# Substitutions in a nanobody designed against ribonuclease VapC

The target was the archaeal ribonuclease VapC: MKGKESKLLDSSAWLSYFFGESKKIQAMVESEQLLYTSVISLFEIKRKFLREGIKDGSAALEFIKERSIVVELDEKIAEKAAAISVQKKLHAIDALIYATAIDSNAVLITGDRDFEGIDHAVVIK

The starting nanobody, numbered sequentially along its chain, was: EVQLLESGGGLVQPGGSLRLSCAASGRTSNIKIQAWFRQAPGKERELVSEIFFPAITAYADSVKGRFTISRDNSKNTLYLQMNSLKPEDTAVYYCNAGSYRSGRLEFYWGQGTLVTVSS

Folding the sequences together gives this model.
């Protein structure tokens, strides 16, 4: 029996939602779908706001925490990500986020073209 | 290239109401995040409220239930409805806009409008 497919949005997908850049991502976020977020994506988004201005991104981060399940980085995900990084030639952060999606039985939703052609990842343009 | 002009500040008694407006001009099509900040004498500037696409809002705890942020896209104008005003709300209120372009945020500020809440 197939369960309903879950999705994990990375920082690029969340930013696309907040800036109204993708109708597909908007439909996902505004639906009843179960969504996951890596804790690493919270770091990336907060850092981006801090680098670009005096706002710390707290409204965006609060929304993500309320709308999705934030998945913490543990030993299992870290070790899986190391193997994935080598096997799929992904940078460390990308491998950690991808491993989080796999561990959560979720499809990674991303705007990052580095994930094109990688299974269990959907690149939204 | 974005200019922000606040209006609607003034003197009001405790319990009163004011509506602040912030008219945006220039290259407004890239504005994606808008906010109100305030700065009371001797204090650091603080975020009061912000609004993201499509209608995600956030408020400082001190103003929740009393202040409402909104925008009118046809007029490129951001509003702050302030009800049940307290002396602690006395501050210069600043409009803030974030322009998002090519993955980069750039923030613009208005000159501020003074709100004084005094009996």
């Amino acid at each position: 029996m197939k369960g309903k497919e879950s999705k994990l949005l990375d920082s690029s997908a969340w930013l696309s939602y907040f800036f109204g850049e993708s109708k597909k991502i908007q439909a996902m976020v505004e639906s009843e779908q179960l969504l996951y977020t890596s804790v690493i994506s919270l770091f990336e988004i907060k850092r981006k706001f801090l680098r670009e201005g005096i706002k710390d991104g707290s409204a965006a981060l609060e929304f993500i925490k309320e709308r999705s399940i934030v998945v913490e980085l543990d030993e299992k995900i870290a070790e899986k990500a190391a193997a994935i990084s080598v096997q799929k030639k992904l940078h460390a952060i990308d491998a950690l986020i991808y491993a989080t999606a796999i561990d959560s039985n979720a499809v990674l939703i991303t705007g990052d073209r580095d994930f094109e052609g990688i299974d269990h990842a959907v690149v939204i343009k | 290239e974005v200019q922000l002009l606040e209006s609607g500040g003034g003197l009001v008694q405790p319990g009163g109401s004011l509506r602040l407006s912030c008219a945006a001009s220039g290259r407004t099509s890239n504005i994606k995040i808008q906010a109100w900040f305030r700065q009371a004498p001797g204090k650091e500037r603080e975020l009061v409220s912000e609004i993201f696409f499509p209608a995600i809002t956030a408020y400082a705890d001190s103003v929740k239930g009393r202040f409402t942020i909104s925008r009118d896209n046809s007029k490129n104008t951001l509003y702050l409805q302030m009800n049940s005003l307290k002396p602690e709300d006395t501050a210069v209120y600043y409009c803030n806009a974030g322009s998002y372009r090519s993955g980069r945020l750039e923030f613009y500020w208005g000159q501020g409008t003074l709100v004084t809440v005094s009996s």

Nothing here was measured: every structure and every effect on binding is a computed prediction.

## I33Y

Under I33Y, predicted interaction with the target was strongly favoured. In the binder's CDR1, Ile33 had lain against target Phe19 and Phe49. Tyr33 kept only Phe19, which binder Phe52 now reached as well. The larger ring may have settled the neighbouring aromatic groups into a better fit, although the contacts hardly account for so large a gain. This variant became the working design.

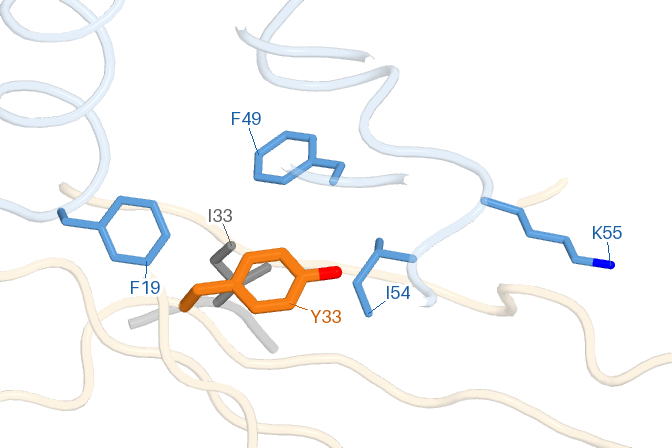
I33Y near target Phe19, Phe49, Ile54 and Lys55, with the old side chain in gray, the new one in orange and target residues in blue. Each close-up shows one of several predicted models, with close polar atoms joined by dashes; the text follows the consensus of the predictions, so the two can differ.

## E50Y and G103Q

Following E50Y and G103Q, modelled binding was reduced. In CDR2, Tyr50 retained the glutamate's packing and hydrogen bond at target Ala59 and added both at Asp56. In CDR3, Gln103 only grazed the target, as glycine had. Elsewhere, binder Phe37, Leu47 and Phe52 lost their respective contacts with target Ile54, Asp56 and Phe49. Added bulk may have displaced these neighbours, but neither substitution could be blamed individually, and both were dropped.

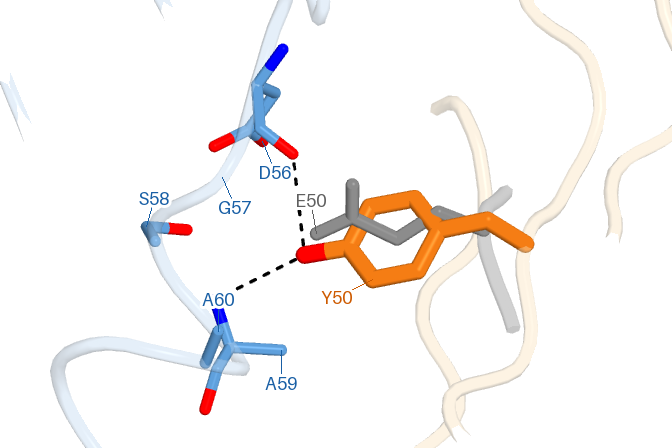
E50Y beside the target stretch from Asp56 to Ala60.

## F53R and F107G

With the working design as the baseline, F53R and F107G together raised predicted affinity. Phe53 in CDR2 had covered target Tyr17 through Gly20, plus Gln26. Arg53 stayed against Tyr17 and Phe18, hydrogen-bonded to the Tyr17 backbone and formed a salt bridge with target Glu30. Arginine can suit such a spot because its long stem packs while its charged tip finds polar partners.

In CDR3, Gly107 gave up the phenylalanine's packing against target Phe49, Glu52 and Ile54, while binder Tyr33 moved from target Phe19 to Ile54. Either the new polar contacts or the freed space might have helped. Both substitutions were carried forward.

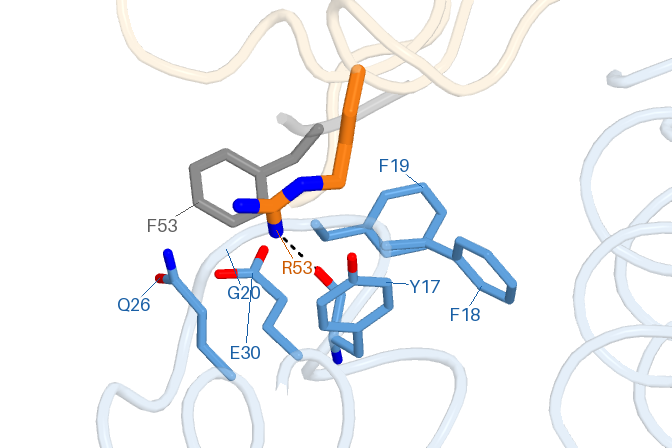
F53R with target Tyr17, Phe18, Phe19, Gly20, Gln26 and Glu30.

## K32G and F52Y

Predicted binding by the K32G and F52Y variant trailed that of the working design. Lys32 in CDR1 had rested on target Phe19, which glycine could only brush. In CDR2, Tyr52 kept target Phe49, Ala59 and Ala60 and gained Phe18, but lost Phe19, Ile54 and Gly57. Binder Glu50 also lost its hydrogen bond to the target's Gly57 backbone. Removing the lysine's packing or putting a hydroxyl in a largely nonpolar site could each have been costly. Neither was kept.

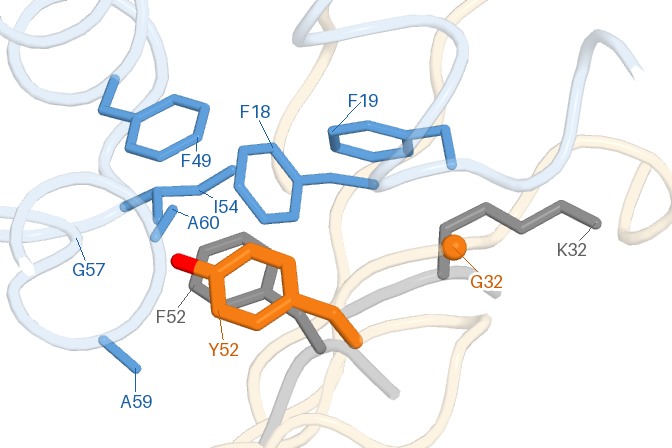
F52Y and K32G among target Phe18, Phe19, Phe49, Ile54, Gly57, Ala59 and Ala60.

## I56V

Engineered into the working design, I56V tightened predicted binding. Both side chains at this CDR2 position sat against Phe18, Ala59 and Phe63 on the target's helices, so the contacts did not explain the gain. Valine is one carbon smaller and may have fitted the same hydrophobic patch with less crowding. It joined the working design.

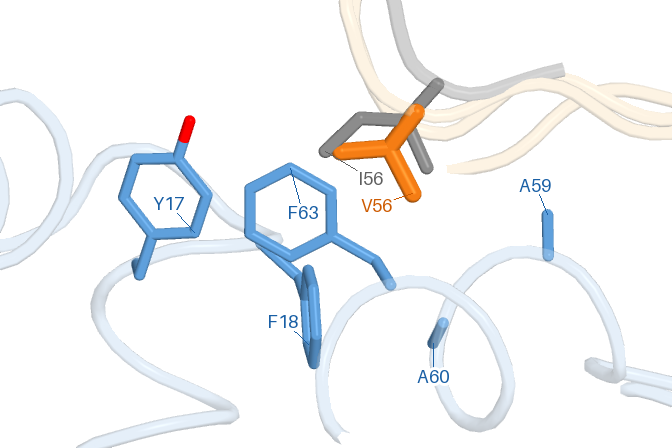
I56V beside target Tyr17, Phe18, Ala59, Ala60 and Phe63.

## P54S

Under P54S, predicted interaction with the target was essentially unaffected. Pro54 in CDR2 had made no lasting contact, whereas Ser54 lay against target Tyr17 and Phe18 and formed a backbone hydrogen bond with Phe18. Unlike proline, serine has a backbone NH to donate. Binder Arg53 shifted its own hydrogen bond from target Tyr17 to Phe18, and binder Phe52 lost target Ile54 and Gly57. The gains and losses apparently cancelled, and the working design kept its proline.

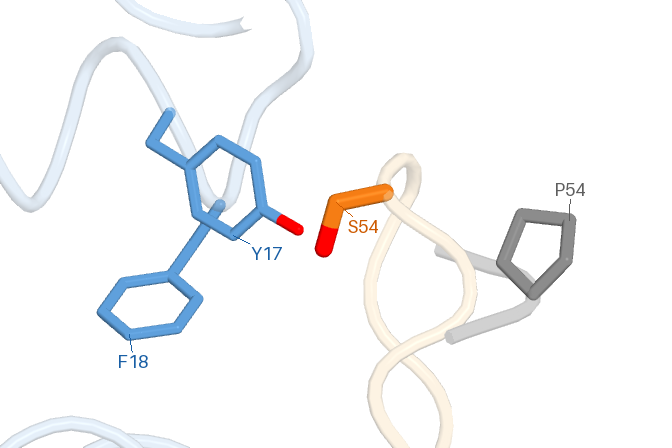
P54S near target Tyr17 and Phe18, with the old binder laid onto the new pose.

## L105I

Following L105I, modelled binding was about the same. Leu105 in CDR3 had nestled among target Phe19, Phe49, Glu52 and Ile54, with its backbone hydrogen-bonded to Glu52. Isoleucine reproduced all of this and also reached target Lys48. The site seemed to accept either branching pattern at this size, and leucine stayed.

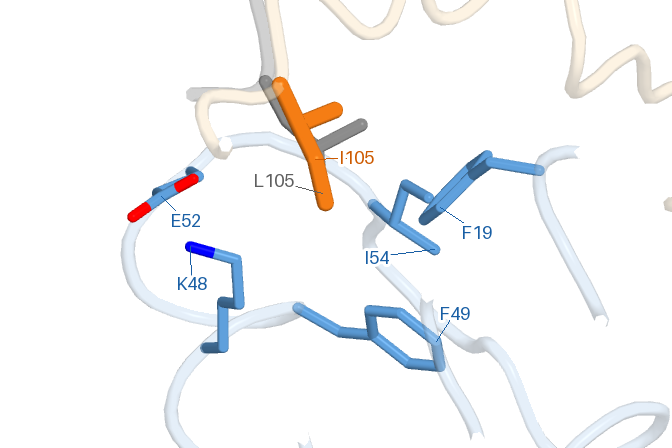
L105I among target Phe19, Lys48, Phe49, Glu52 and Ile54.

## L105W

Against the working design, L105W sharply lowered predicted affinity. Trp105 still touched target Phe19, Glu52 and Ile54 but lost Phe49, which both leucine and isoleucine had reached. Binder Gly103 lost its backbone hydrogen bond to target Lys48, and binder Tyr100 bonded to that lysine instead. The indole was probably too bulky to seat in the aliphatic residues' place, forcing CDR3 to adjust. It was discarded.

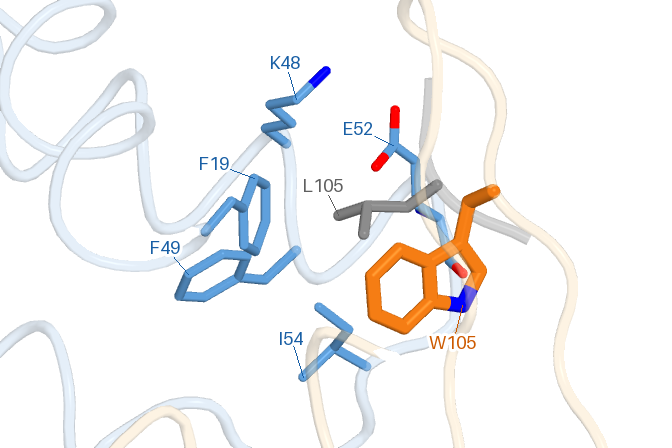
L105W with target Phe19, Lys48, Phe49, Glu52 and Ile54.

## T57L

Computed binding by the T57L variant fell behind that of the working design. Both threonine and leucine at this CDR2 position only skimmed target Ala59, so the contacts offered no explanation. Threonine branches at its beta carbon, which favours an extended backbone, and leucine may have supported the local shape less well. Threonine was retained.

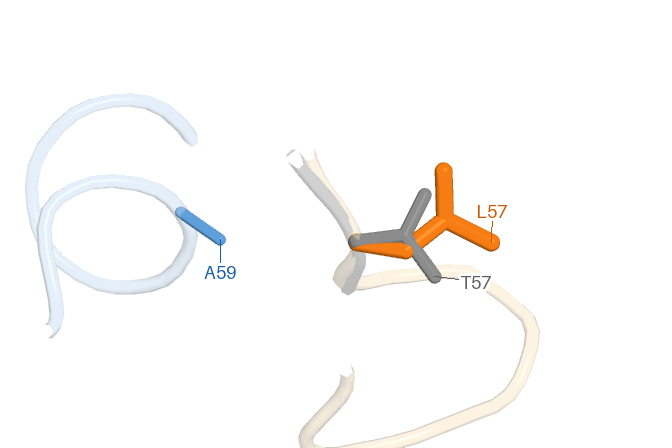
T57L near target Ala59.

## A55V

Introduced into the working design, A55V loosened predicted binding. Ala55 in CDR2 had lightly touched target Phe63, and valine added only a glancing contact with target Tyr17. The branched side chain may have strained the loop without burying enough surface to compensate. It was not adopted.

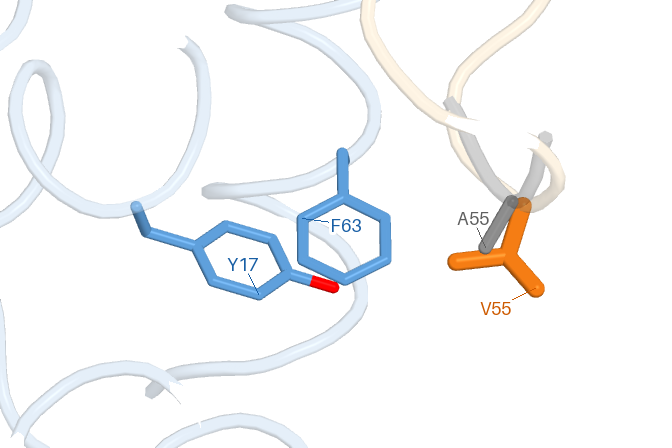
A55V near target Tyr17 and Phe63.

## I31F and A58G

Under I31F and A58G, predicted interaction with the target was strongly disfavoured. Position 31 in CDR1 had no persistent target contact as either residue. In CDR2, Gly58 lost most of the alanine's contact with target Ala59, and binder Leu105 came away from target Phe49. These changes seemed modest for such a drop. An indirect effect on loop shape was possible, but the pairing left its source unresolved. Both were dropped.

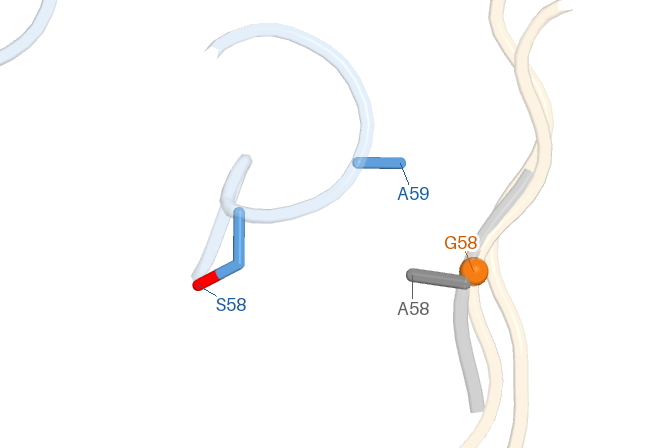
A58G beside target Ser58 and Ala59.

## T57V

Following T57V, modelled binding was essentially unaltered. Like threonine, Val57 made only marginal contact with target Ala59. Valine shares threonine's beta-branched shape but lacks its hydroxyl. Read alongside the poorer leucine variant, this suggested that shape mattered more than polarity here. The working design kept Thr57.

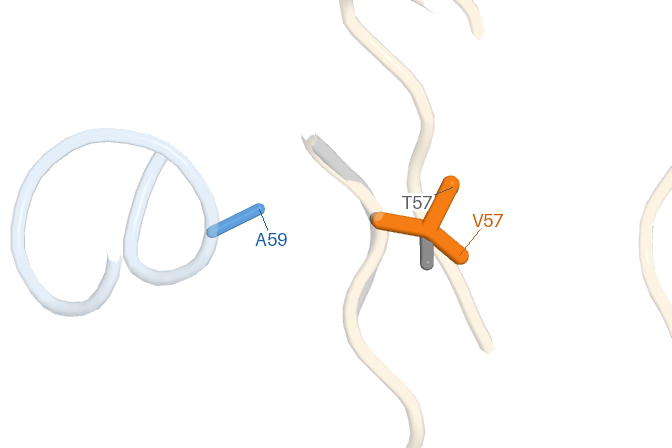
T57V near target Ala59.

## P54S and A58G

Relative to the working design, P54S and A58G together raised predicted affinity. Ser54 again supplied the packing on target Tyr17 and Phe18 that proline lacked, and both it and binder Arg53 made backbone hydrogen bonds to Phe18. Gly58 largely withdrew from target Ala59. Binder Phe52 lost target Ile54 and Ala59 but kept Gly57, which it had lost with P54S alone.

Since P54S alone had been neutral, Gly58 appeared to help in this setting, perhaps by letting CDR2 relax around its new bonds. Its earlier poor showing might therefore have come from I31F or from the absence of Ser54. Both substitutions were carried forward.

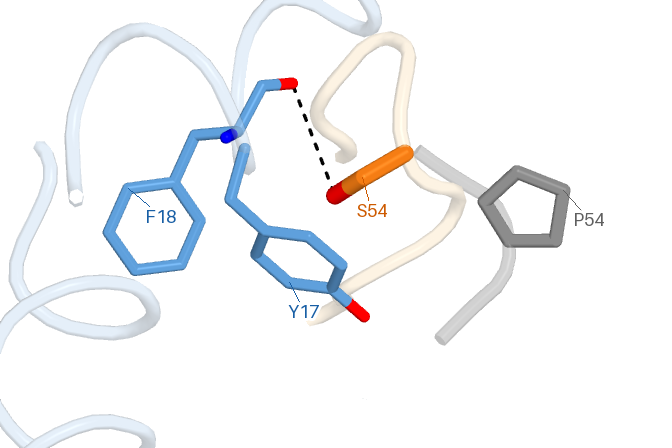
P54S beside target Tyr17 and Phe18, with the old binder superimposed on the new pose.

## F52W and R53Y

Predicted binding by the F52W and R53Y variant fell short of the working design's. Trp52 kept the phenylalanine's contacts with target Phe18, Phe19, Phe49 and Ala60 but lost Gly57. Tyr53 lay on target Phe19 and Gly20 without the arginine's backbone hydrogen bond to Phe18. Binder Lys32 gained a hydrogen bond to the target's Phe19 backbone, while binder Tyr100 lost target Glu21. The adjacent large rings may have disturbed the seating of CDR2, though their effects could not be separated. Neither was retained.

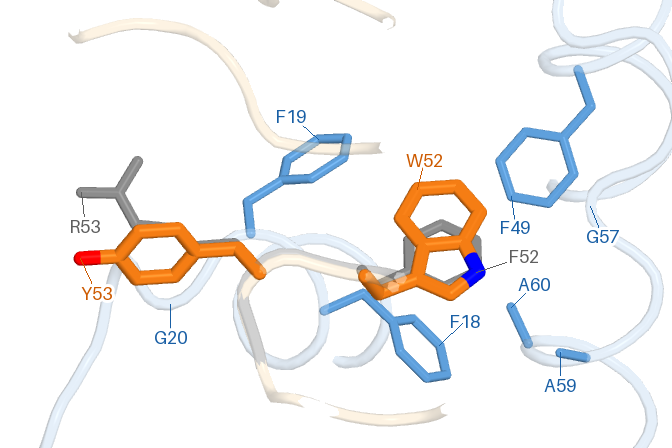
F52W and R53Y with target Phe18, Phe19, Gly20, Phe49, Gly57, Ala59 and Ala60.

## G107Q

Built into the working design, G107Q loosened predicted binding. Gly107 had only just reached target Gly53. Glutamine pressed against it and hydrogen-bonded to the target's Glu52 backbone, but binder Glu50 lost its bond to the target's Gly57 backbone. A side chain here may have nudged this target loop out of its preferred fit, so a new hydrogen bond did not guarantee a gain. Glycine stayed.

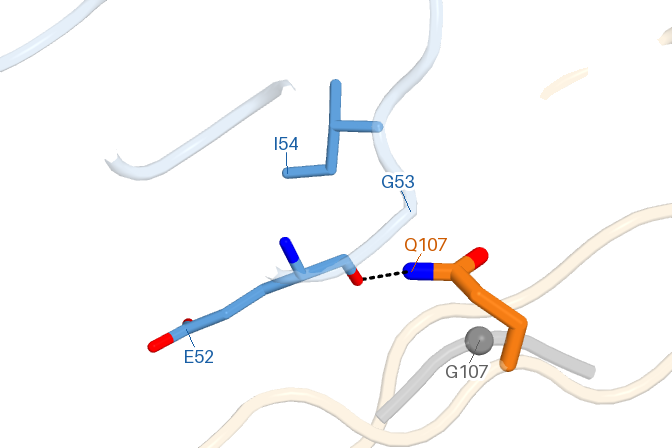
G107Q beside target Glu52, Gly53 and Ile54.

## The final design and what VapC wants from a binder

The best design carried I33Y, F53R, P54S, I56V, A58G and F107G. Its interface was confidently modelled, and its predicted binding was far better than that of the starting nanobody.

Final sequence: EVQLLESGGGLVQPGGSLRLSCAASGRTSNIKYQAWFRQAPGKERELVSEIFRSAVTGYADSVKGRFTISRDNSKNTLYLQMNSLKPEDTAVYYCNAGSYRSGRLEGYWGQGTLVTVSS

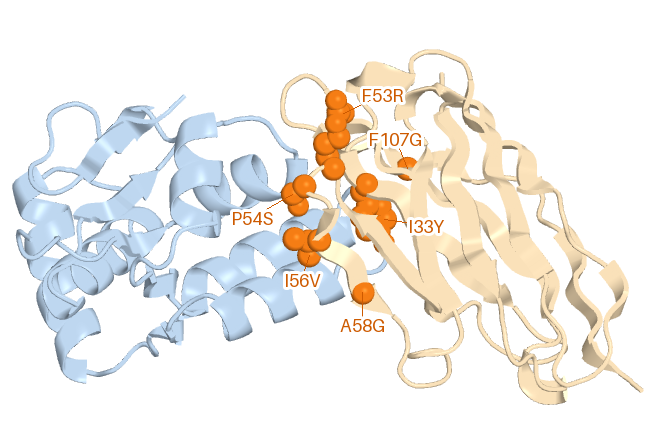
The whole final complex, with the target in pale blue, the binder in pale orange and side chains that differ from the start as orange spheres.

The predictions favoured well-fitted hydrophobic side chains against the target's helical Phe18, Phe19, Phe49 and Phe63. Binder Phe52 was central, flanked by the compact Val56 and by leucine or isoleucine at 105. Tyrosine at binder position 33, finally resting on target Ile54, gave the clearest single gain.

Polar contacts surrounded this core. Binder Arg53 and Ser54 bonded through their backbones to target Phe18, with serine favoured when paired with Gly58. Binder Glu50 bonded to the target backbone from Gly57 to Ala59, despite the nearby negative charge of Asp56. Binder Lys32 formed a salt bridge with target Glu21, and the backbones of binder Gly103 and Leu105 held target Lys48 and Glu52, respectively.

At the margins, the predictions favoured alanine at binder position 55, threonine or valine at 57, and glycine at 107. They argued against added bulk at these positions and, most strongly, against tryptophan at 105. Larger rings at 50 and 52, and phenylalanine at 31, also fared poorly, though only in paired substitutions.